Designing a nanobody against a VapC family toxin

How can a few loops fit a surface that is both oily and charged? The target, a VapC family toxin from a type II toxin-antitoxin system of the Terrabacteria group, offers a largely helical site where leucines and methionines lie among acidic and basic residues. A binder has to cover the nonpolar parts without stranding the charges. Every structure and outcome here is computed, and none has been confirmed by experiment.

Target sequence: MKIVLDTNVLSELMKPQGSQTVKSWVAAQPRENLFTTSINQAEILGGIAIMPEGKRSKALQELAQAMFTEDFAGQILVFDSDSANCFAQITSDRRKKGKPIA

Starting nanobody: QVKLEESGGGSVQAGGSLRLSCAASGHFFIIHSMGWFRQVPGKEREGVARIGILIGRTWYADSVRDRFTISQDNAKNTVYLQMNSLKLEDTAIYYCTLRVVDEDEEDPLYEVWGQGTQVTVSS

Here is the predicted structure of the unmutated complex.
Amino acid sequence: MKIVLDTNVLSELMKPQGSQTVKSWVAAQPRENLFTTSINQAEILGGIAIMPEGKRSKALQELAQAMFTEDFAGQILVFDSDSANCFAQITSDRRKKGKPIA
Amino acid sequence: QVKLEESGGGSVQAGGSLRLSCAASGHFFIIHSMGWFRQVPGKEREGVARIGILIGRTWYADSVRDRFTISQDNAKNTVYLQMNSLKLEDTAIYYCTLRVVDEDEEDPLYEVWGQGTQVTVSS
């Protein structure tokens, strides 16, 4: 079963002081089932791109690039018509099963 | 400063097992990944195994796949390399490495290397 990590979860993983509940939940999942989407990737990269230029934004940019190109290599779902249908089904199942507590 | 504490090396007969450990401490923004390279004197170093800390994804050199297992202790910034079915060609100096993000650096994503630990496999 594919588990899609959304932008909020990805953001928490990238923070040293991010939610331990989110980090522990991700760590408990089978790694081969952990995916994200090209839309979530765009949201993360876009959010960093509008930050003031500086050491923090550069650090987050490097971490995000490493996360998407290495941690999620081959596990980023490309958004198109077929992927949109699959994404909607996965999102509905997550809402029925509850959300991680922030 | 990031500091690495390495342990678990030593001598073993072929077919035996060893477990390496590497613990990271010190100042950093976040650890992206940890793992091992190895080097036989006179040869180029090679990657052995690595684990991404963000979601636990692992990578292995083909020469060690199915014999070595990398794992992490989520609470302690520590990774372990279980080395089974050791062969003579596994004899090398094993260097723990980690890739950190440190927002206080001009190049914020960089590698830190341990001092290395000797693994010797004999017949």
């Amino acid at each position: 079963m594919k588990i899609v990590l959304d932008t909020n979860v990805l953001s928490e993983l990238m923070k040293p002081q991010g939610s331990q509940t989110v980090k522990s939940w991700v760590a408990a999942q089978p790694r081969e089932n952990l995916f994200t989407t090209s839309i979530n990737q765009a949201e993360i990269l876009g959010g960093i791109a509008i930050m003031p230029e500086g050491k923090r934004s550069k650090a987050l940019q490097e971490l995000a690039q490493a996360m998407f190109t290495e941690d999620f290599a081959g596990q980023i779902l490309v958004f198109d018509s077929d992927s949109a249908n699959c994404f909607a089904q996965i999102t509905s199942d997550r809402r029925k099963k509850g959300k991680p507590i922030a | 400063q990031v500091k690495l504490e390495e342990s678990g090396g030593g001598s073993v007969q072929a077919g035996g097992s060893l477990r390496l450990s590497c613990a990271a401490s010190g100042h950093f923004f976040i650890i992206h990944s940890m793992g091992w390279f190895r080097q036989v004197p006179g040869k180029e170093r090679e990657g052995v195994a690595r684990i991404g800390i963000l979601i636990g994804r692992t990578w292995y050199a083909d020469s060690v796949r199915d014999r070595f297992t990398i794992s992490q202790d989520n609470a302690k910034n520590t990774v372990y390399l279980q080395m089974n079915s050791l062969k003579l060609e596994d004899t090398a100096i094993y260097y723990c490495t980690l890739r950190v993000v440190d927002e206080d650096e001009e190049d914020p994503l960089y590698e830190v290397w341990g001092q290395g630990t000797q693994v010797t496999v004999s017949s």

Numbering runs sequentially along each chain and follows no antibody scheme. The baseline is the best design so far, initially the starting nanobody, and edits carry forward only when a trial scores above it.

What does V101F/E103Y do, given that in CDR3 the binder's Val101 rests on target Ala59 and Leu63, and its Glu103 forms a salt bridge with target Arg56?

Prediction: The design scores below the baseline. Tyr103 reaches target Pro16, Ala59, Leu60 and the Met14 backbone, while Phe101 trades Ala59 for Glu62. The salt bridge disappears and binder Phe29 loses Pro16 and Leu60, so the new rings may displace useful contacts.

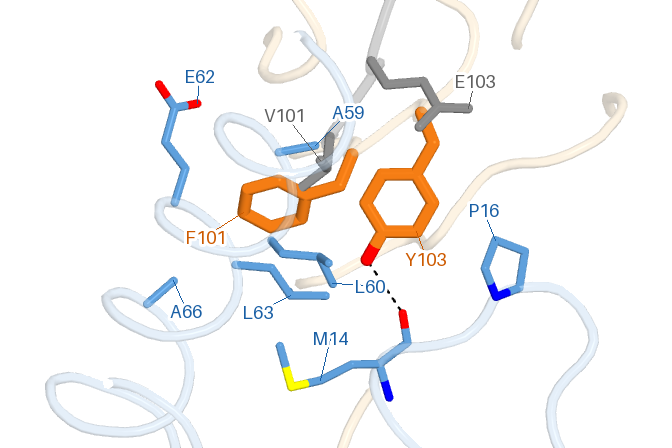
V101F/E103Y near target Met14, Pro16, Ala59 and Leu63, with old side chains gray, new ones orange and target residues blue. Only one of the repeated predictions is pictured each time, with dashes for its possible hydrogen bonds; the text counts only contacts that most of the models share.

How does V101I/P108Q fare, with binder Val101 against target Ala59 and Leu63, and binder Pro108 against Lys58 and Ala59?

Prediction: The effect is negative. Ile101 keeps the same partners, but Gln108 only grazes target Glu62, and binder Glu106 loses its backbone hydrogen bond to Lys58. Proline's rigidity may help hold CDR3 in place.

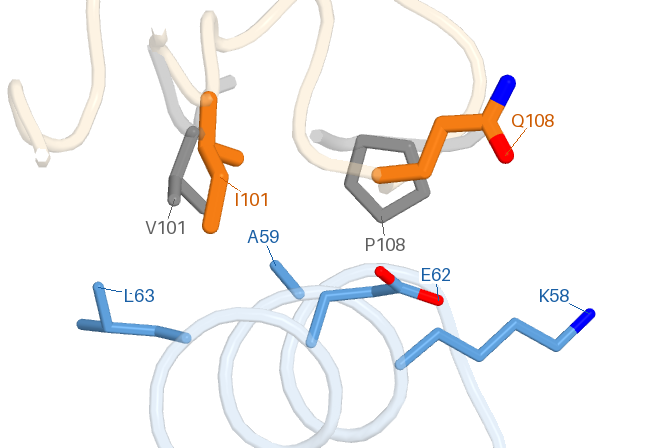
V101I/P108Q beside target Lys58, Ala59, Glu62 and Leu63.

What follows from R99L/L109M, where the binder's Arg99 pairs with target Glu70 and its Leu109 touches target Glu62?

Prediction: This trial falls below the baseline. Met109 adds target Ala66, but Leu99 finds no stable partner. Losing a positive charge beside Glu70 is the likely cost.

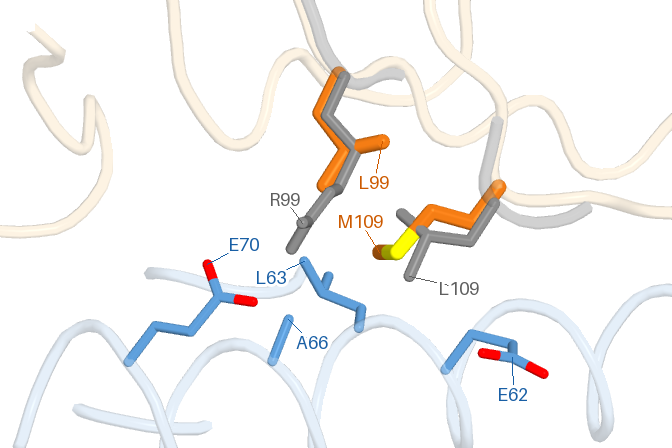
R99L/L109M with target Glu62, Ala66 and Glu70.

And L54I/R99N, which changes both Arg99, the binder's partner for target Glu70, and Leu54, a CDR2 residue lying against target Met67 and Asp71?

Prediction: The design scores far below the baseline. Ile54 adds target Leu13, yet Asn99 holds nothing steadily, and hydrogen bonds from binder His32 to Asp71 and binder Glu106 to Lys58 vanish. A short, neutral amide probably cannot stand in for arginine.

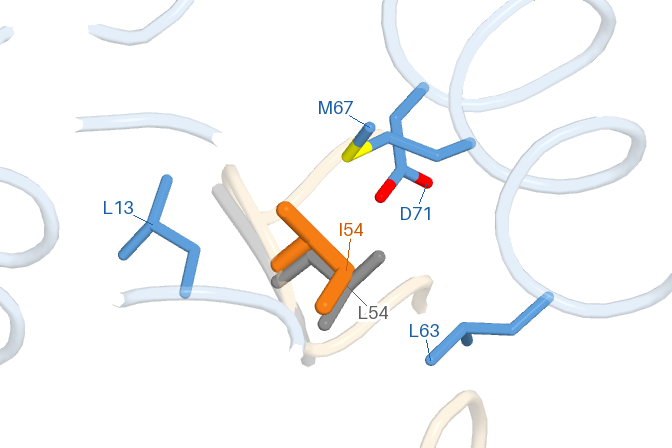
L54I among target Leu13, Met67 and Asp71.

What about H32Y/L54I? Binder Leu54 meets target Met67 and Asp71, while His32, in CDR1, touches target Leu63, Ala66 and Glu70 and hydrogen-bonds to Asp71.

Prediction: The result is about level with the baseline, which stays. Tyr32 keeps histidine's contacts, adding target Met67 and a hydrogen bond to the Ala66 backbone, while Ile54 trades Asp71 for Leu13. Extra contacts alone evidently need not bring a gain.

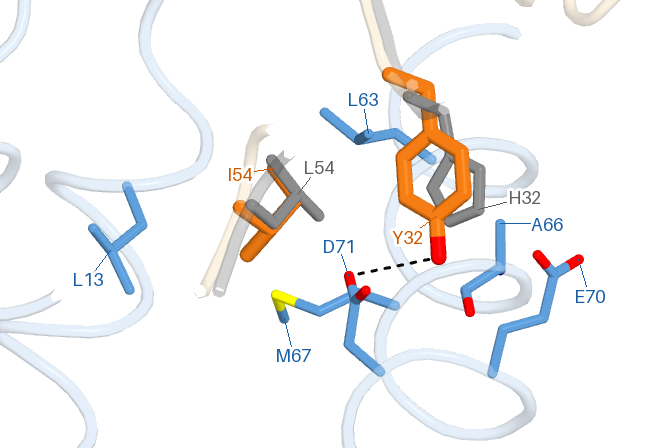
H32Y/L54I near target Leu13, Ala66, Met67 and Asp71.

Where does H32K/G56Y land, when binder His32 hydrogen-bonds to target Asp71 beside Leu63, Ala66 and Glu70, and binder Gly56 only brushes target Arg31?

Prediction: It lands below the baseline. Lys32 forms salt bridges with target Glu70 and Asp71, and Tyr56 meets Ala27, but binder Arg57 no longer lies against Asp71. The new lysine may compete with neighboring arginines.

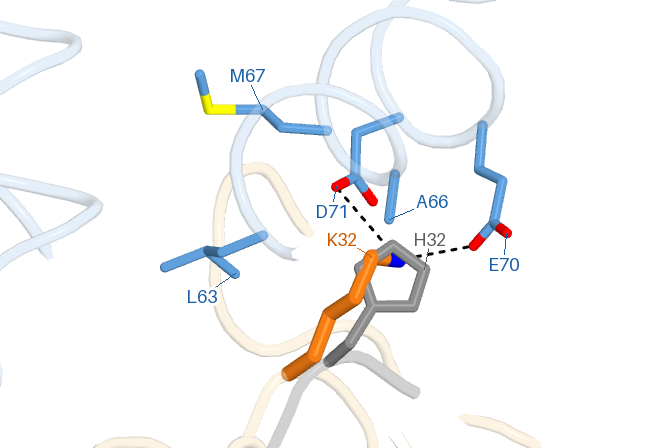
H32K facing target Leu63, Ala66, Glu70 and Asp71.

What comes of F29I/R57Y? The binder's Phe29 covers target Pro16 and Leu60, and its Arg57 hydrogen-bonds to target Gln75 and the backbones of Asp71 and Ala73.

Prediction: The effect is strongly negative. Ile29 retains only Pro16, Tyr57 lies against target Arg31 without those hydrogen bonds, and binder His32 loses Leu63 and Ala66. Arginine can donate several hydrogen bonds at once, which tyrosine cannot, though either edit could contribute.

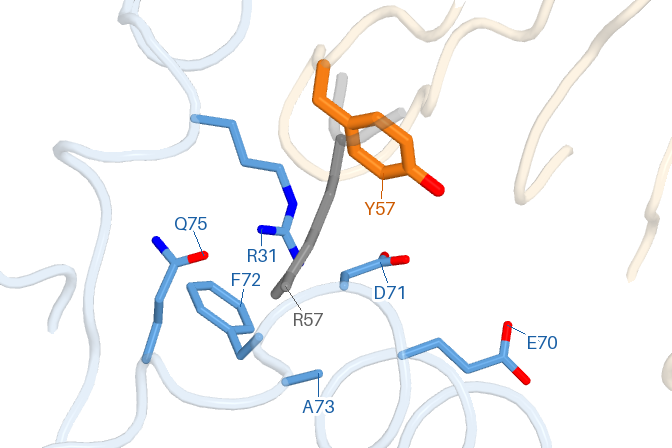
R57Y with target Arg31, Asp71, Ala73 and Gln75.

How does R57Q/L109K compare, given binder Arg57's bonds to target Asp71, Ala73 and Gln75, and binder Leu109's contact with Glu62?

Prediction: It scores below the baseline. Gln57 touches target Arg31 and Asp71 without restoring the bonds, Lys109 meets Glu62 without a salt bridge, and binder Phe29 loses its partners. Polarity alone seems insufficient at position 57.

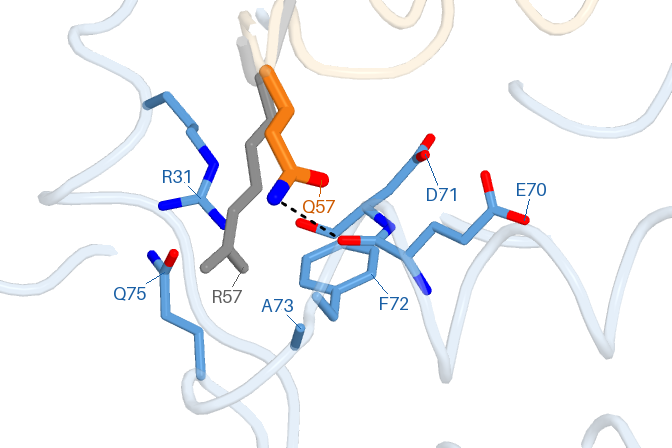
R57Q with target Arg31, Asp71, Ala73 and Gln75.

What does G56Q/R99H bring, with binder Gly56 grazing target Arg31 and binder Arg99 paired with Glu70?

Prediction: The effect is negative. Gln56 gains target Ala27, but His99, shorter than arginine and mostly uncharged, has no lasting contact. All three replacements of Arg99 lose the salt bridge, suggesting a shared cause.

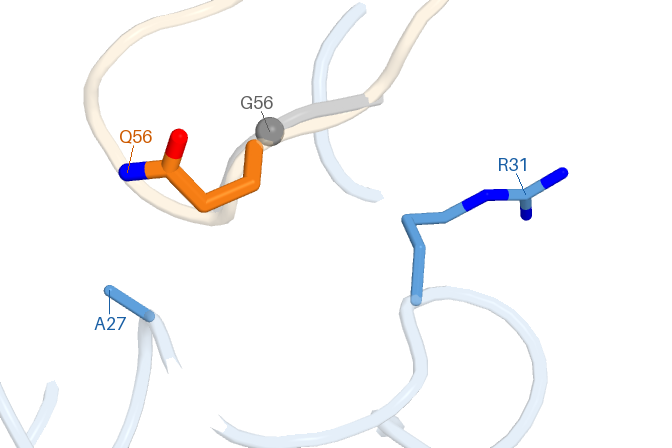
G56Q beside target Ala27 and Arg31.

What happens with G56E/D107K, when the binder's Gly56 scarcely meets target Arg31 and its Asp107 has no regular partner?

Prediction: The design comes in below the baseline. Glu56 only skims target Ala27 and Arg31, and Lys107 stays unengaged. CDR2 appears to shift, as binder Leu54 trades Asp71 for Leu63, Ile55 loses Val26, and Arg57 loses its bond to Ala73.

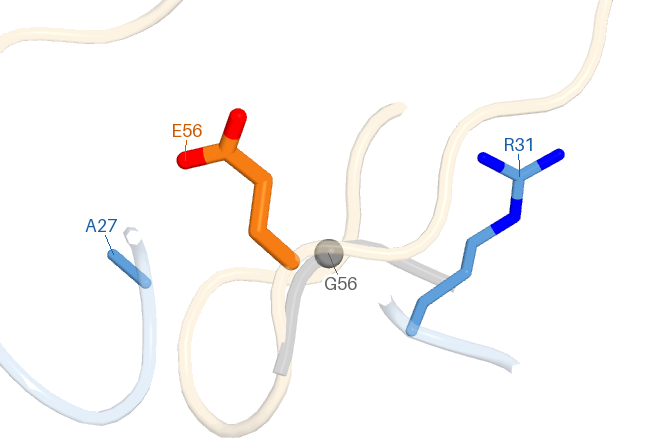
G56E beside target Ala27 and Arg31.

And V101L/P108R, where binder Val101 contacts target Ala59 and Leu63, and binder Pro108 sits against Lys58 and Ala59?

Prediction: The score is below the baseline's. Leu101 keeps valine's partners, while Arg108 moves to target Glu62 without a salt bridge. Binder Asp107 now touches Lys58, but Glu106 again loses its bond there, consistent with proline shaping this loop.

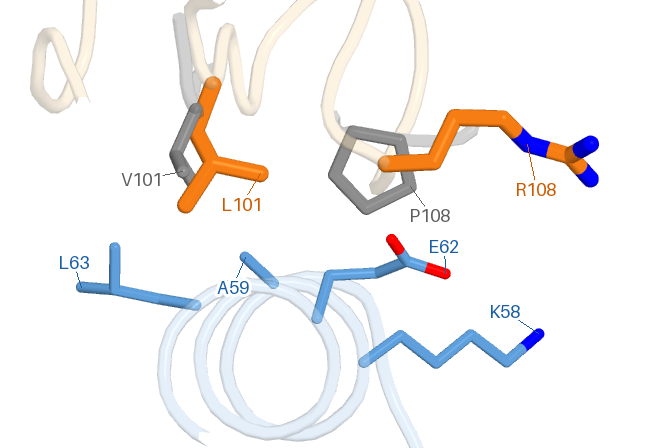
V101L/P108R near target Lys58, Ala59, Glu62 and Leu63.

What is the effect of I55A/D107P? Binder Ile55 nestles among target Val26, Leu34, Asp71 and Phe72, whereas binder Asp107 makes no consistent contact.

Prediction: It is negative. Ala55 reaches only Phe72, probably leaving a nonpolar hollow underfilled. Pro107 gains nothing, and may disturb CDR3, since binder Glu103 and Glu106 lose their links to target Arg56 and Lys58.

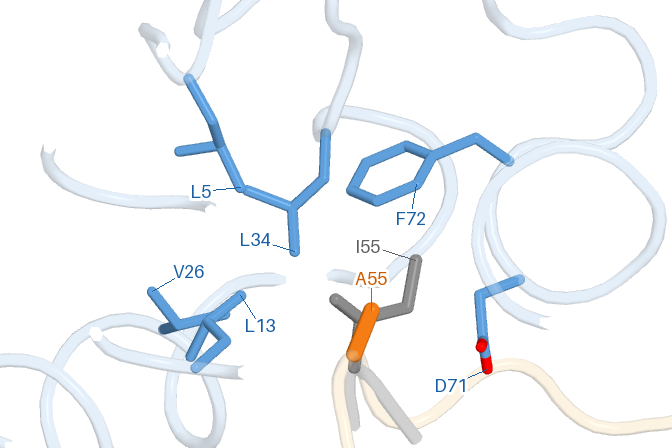
I55A among target Val26, Leu34, Asp71 and Phe72.

How does I30M/L54F fare, with the binder's Ile30 on target Met14 and Leu63, and its Leu54 on Met67 and Asp71?

Prediction: The design scores above the baseline and replaces it. Met30 adds target Lys15 and Pro16, and Phe54 adds Leu13, Met14 and Leu63, although binder Ile55 loses Asp71. A flexible chain and a broad ring probably cover this oily patch more completely, but their shares cannot be separated.

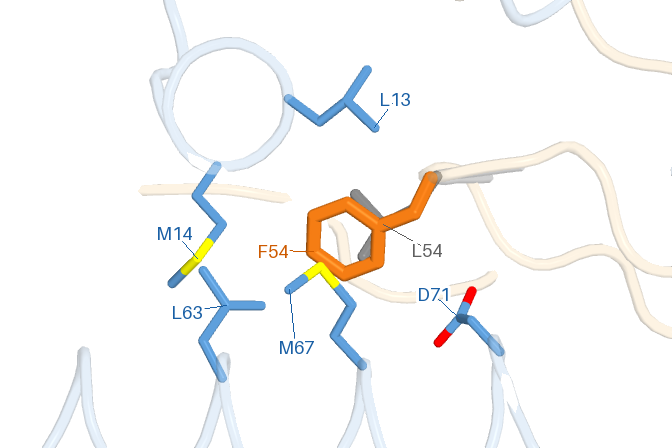
L54F among target Leu13, Met14, Leu63, Met67 and Asp71.

What does G52L/G56Q do to this baseline, in which binder Gly52 brushes target Asp71 and the backbone of binder Gly56 hydrogen-bonds to target Arg31?

Prediction: The effect is positive, and both edits carry forward. Leu52 lies against target Glu70 and Asp71, and Gln56 adds Ala27 while keeping the backbone bond. Binder Phe54 gains a backbone hydrogen bond to Asp71, Arg57 trades Gln75 for the Glu70 backbone, and Leu109 slips from Glu62. Filling space beside the glycines may seat CDR2 better. G56Q also accompanied R99H in a losing trial, so an edit cannot be judged from one pairing.

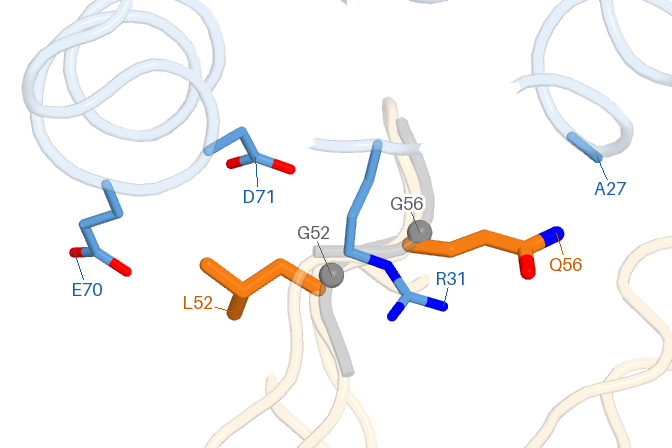
G52L/G56Q with target Ala27, Arg31, Glu70 and Asp71.

What about E103T/L109M, now that binder Glu103 touches target Arg56 without a salt bridge and binder Leu109 hardly reaches Glu62?

Prediction: This pair scores above the baseline and is kept. Thr103 contacts target Arg56 and Ala59, and Met109 reaches Glu62 and Leu63, though binder Val101 loses Leu63. With the salt bridge already absent, giving up glutamate probably costs little, and methionine's reach may suit the helix.

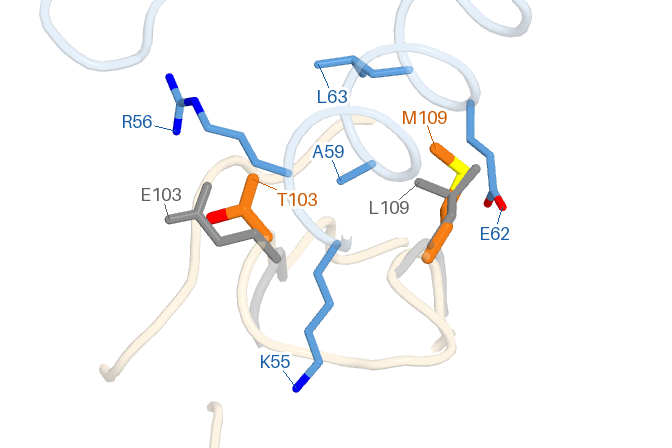
E103T/L109M near target Arg56, Ala59, Glu62 and Leu63.

What follows from F54W/R57P? Binder Phe54 contacts target Leu13, Met14, Leu63, Met67 and Asp71, while binder Arg57 hydrogen-bonds to the backbones of Glu70, Asp71 and Ala73.

Prediction: The design falls far below the baseline. Trp54 keeps phenylalanine's partners and adds a hydrogen bond to the target's Leu13 backbone. Pro57 touches Arg31 and Asp71 but cannot donate hydrogen bonds, making the loss of arginine the likelier cause.

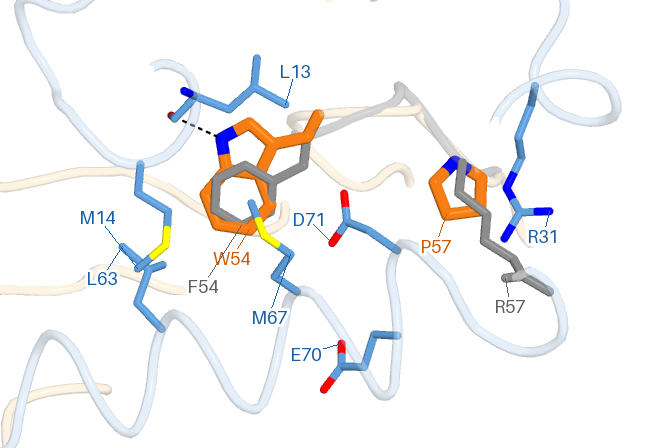
F54W/R57P with target Leu13, Arg31, Met67, Glu70 and Asp71.

The best design carries I30M/G52L/L54F/G56Q/E103T/L109M. It scores far above the starting nanobody, and its interface is predicted with confidence.

Final nanobody: QVKLEESGGGSVQAGGSLRLSCAASGHFFMIHSMGWFRQVPGKEREGVARILIFIQRTWYADSVRDRFTISQDNAKNTVYLQMNSLKLEDTAIYYCTLRVVDTDEEDPMYEVWGQGTQVTVSS

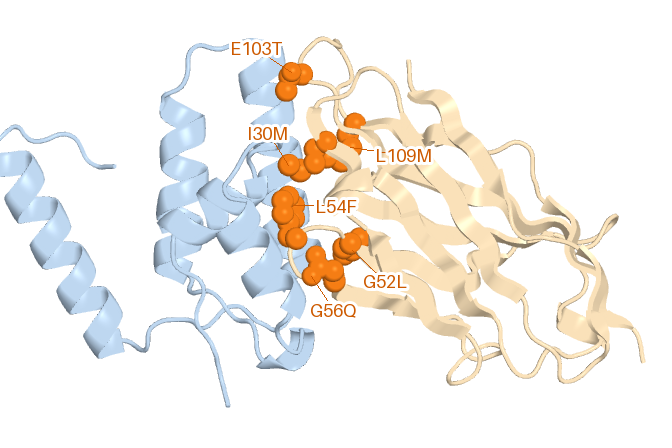
The whole final complex, with the target pale blue, the binder pale orange and side chains that differ from the start as orange spheres.

What, then, does this target want? The predictions favor generous nonpolar coverage: binder Met30 and Phe54 over the patch around target Met14 and Leu63, Phe29 on Pro16 and Leu60, and Ile55 against Leu34 and Phe72. Around target Glu70 and Asp71, they favor long, positive donors, with binder Arg50 and Arg99 pairing with Glu70 and Arg57 bonding to the backbone, alongside His32 and Leu52. At the edges, they favor binder Gln56 by target Ala27, and Thr103, Pro108 and Met109 along the helix from target Arg56 to Leu63.

The predictions disfavor replacing binder Arg57, Arg99 or Pro108, shrinking Ile55, placing rings at both 101 and 103, and adding charges merely because an opposite charge lies nearby. Since every trial changes two residues, these preferences for individual positions remain inferences.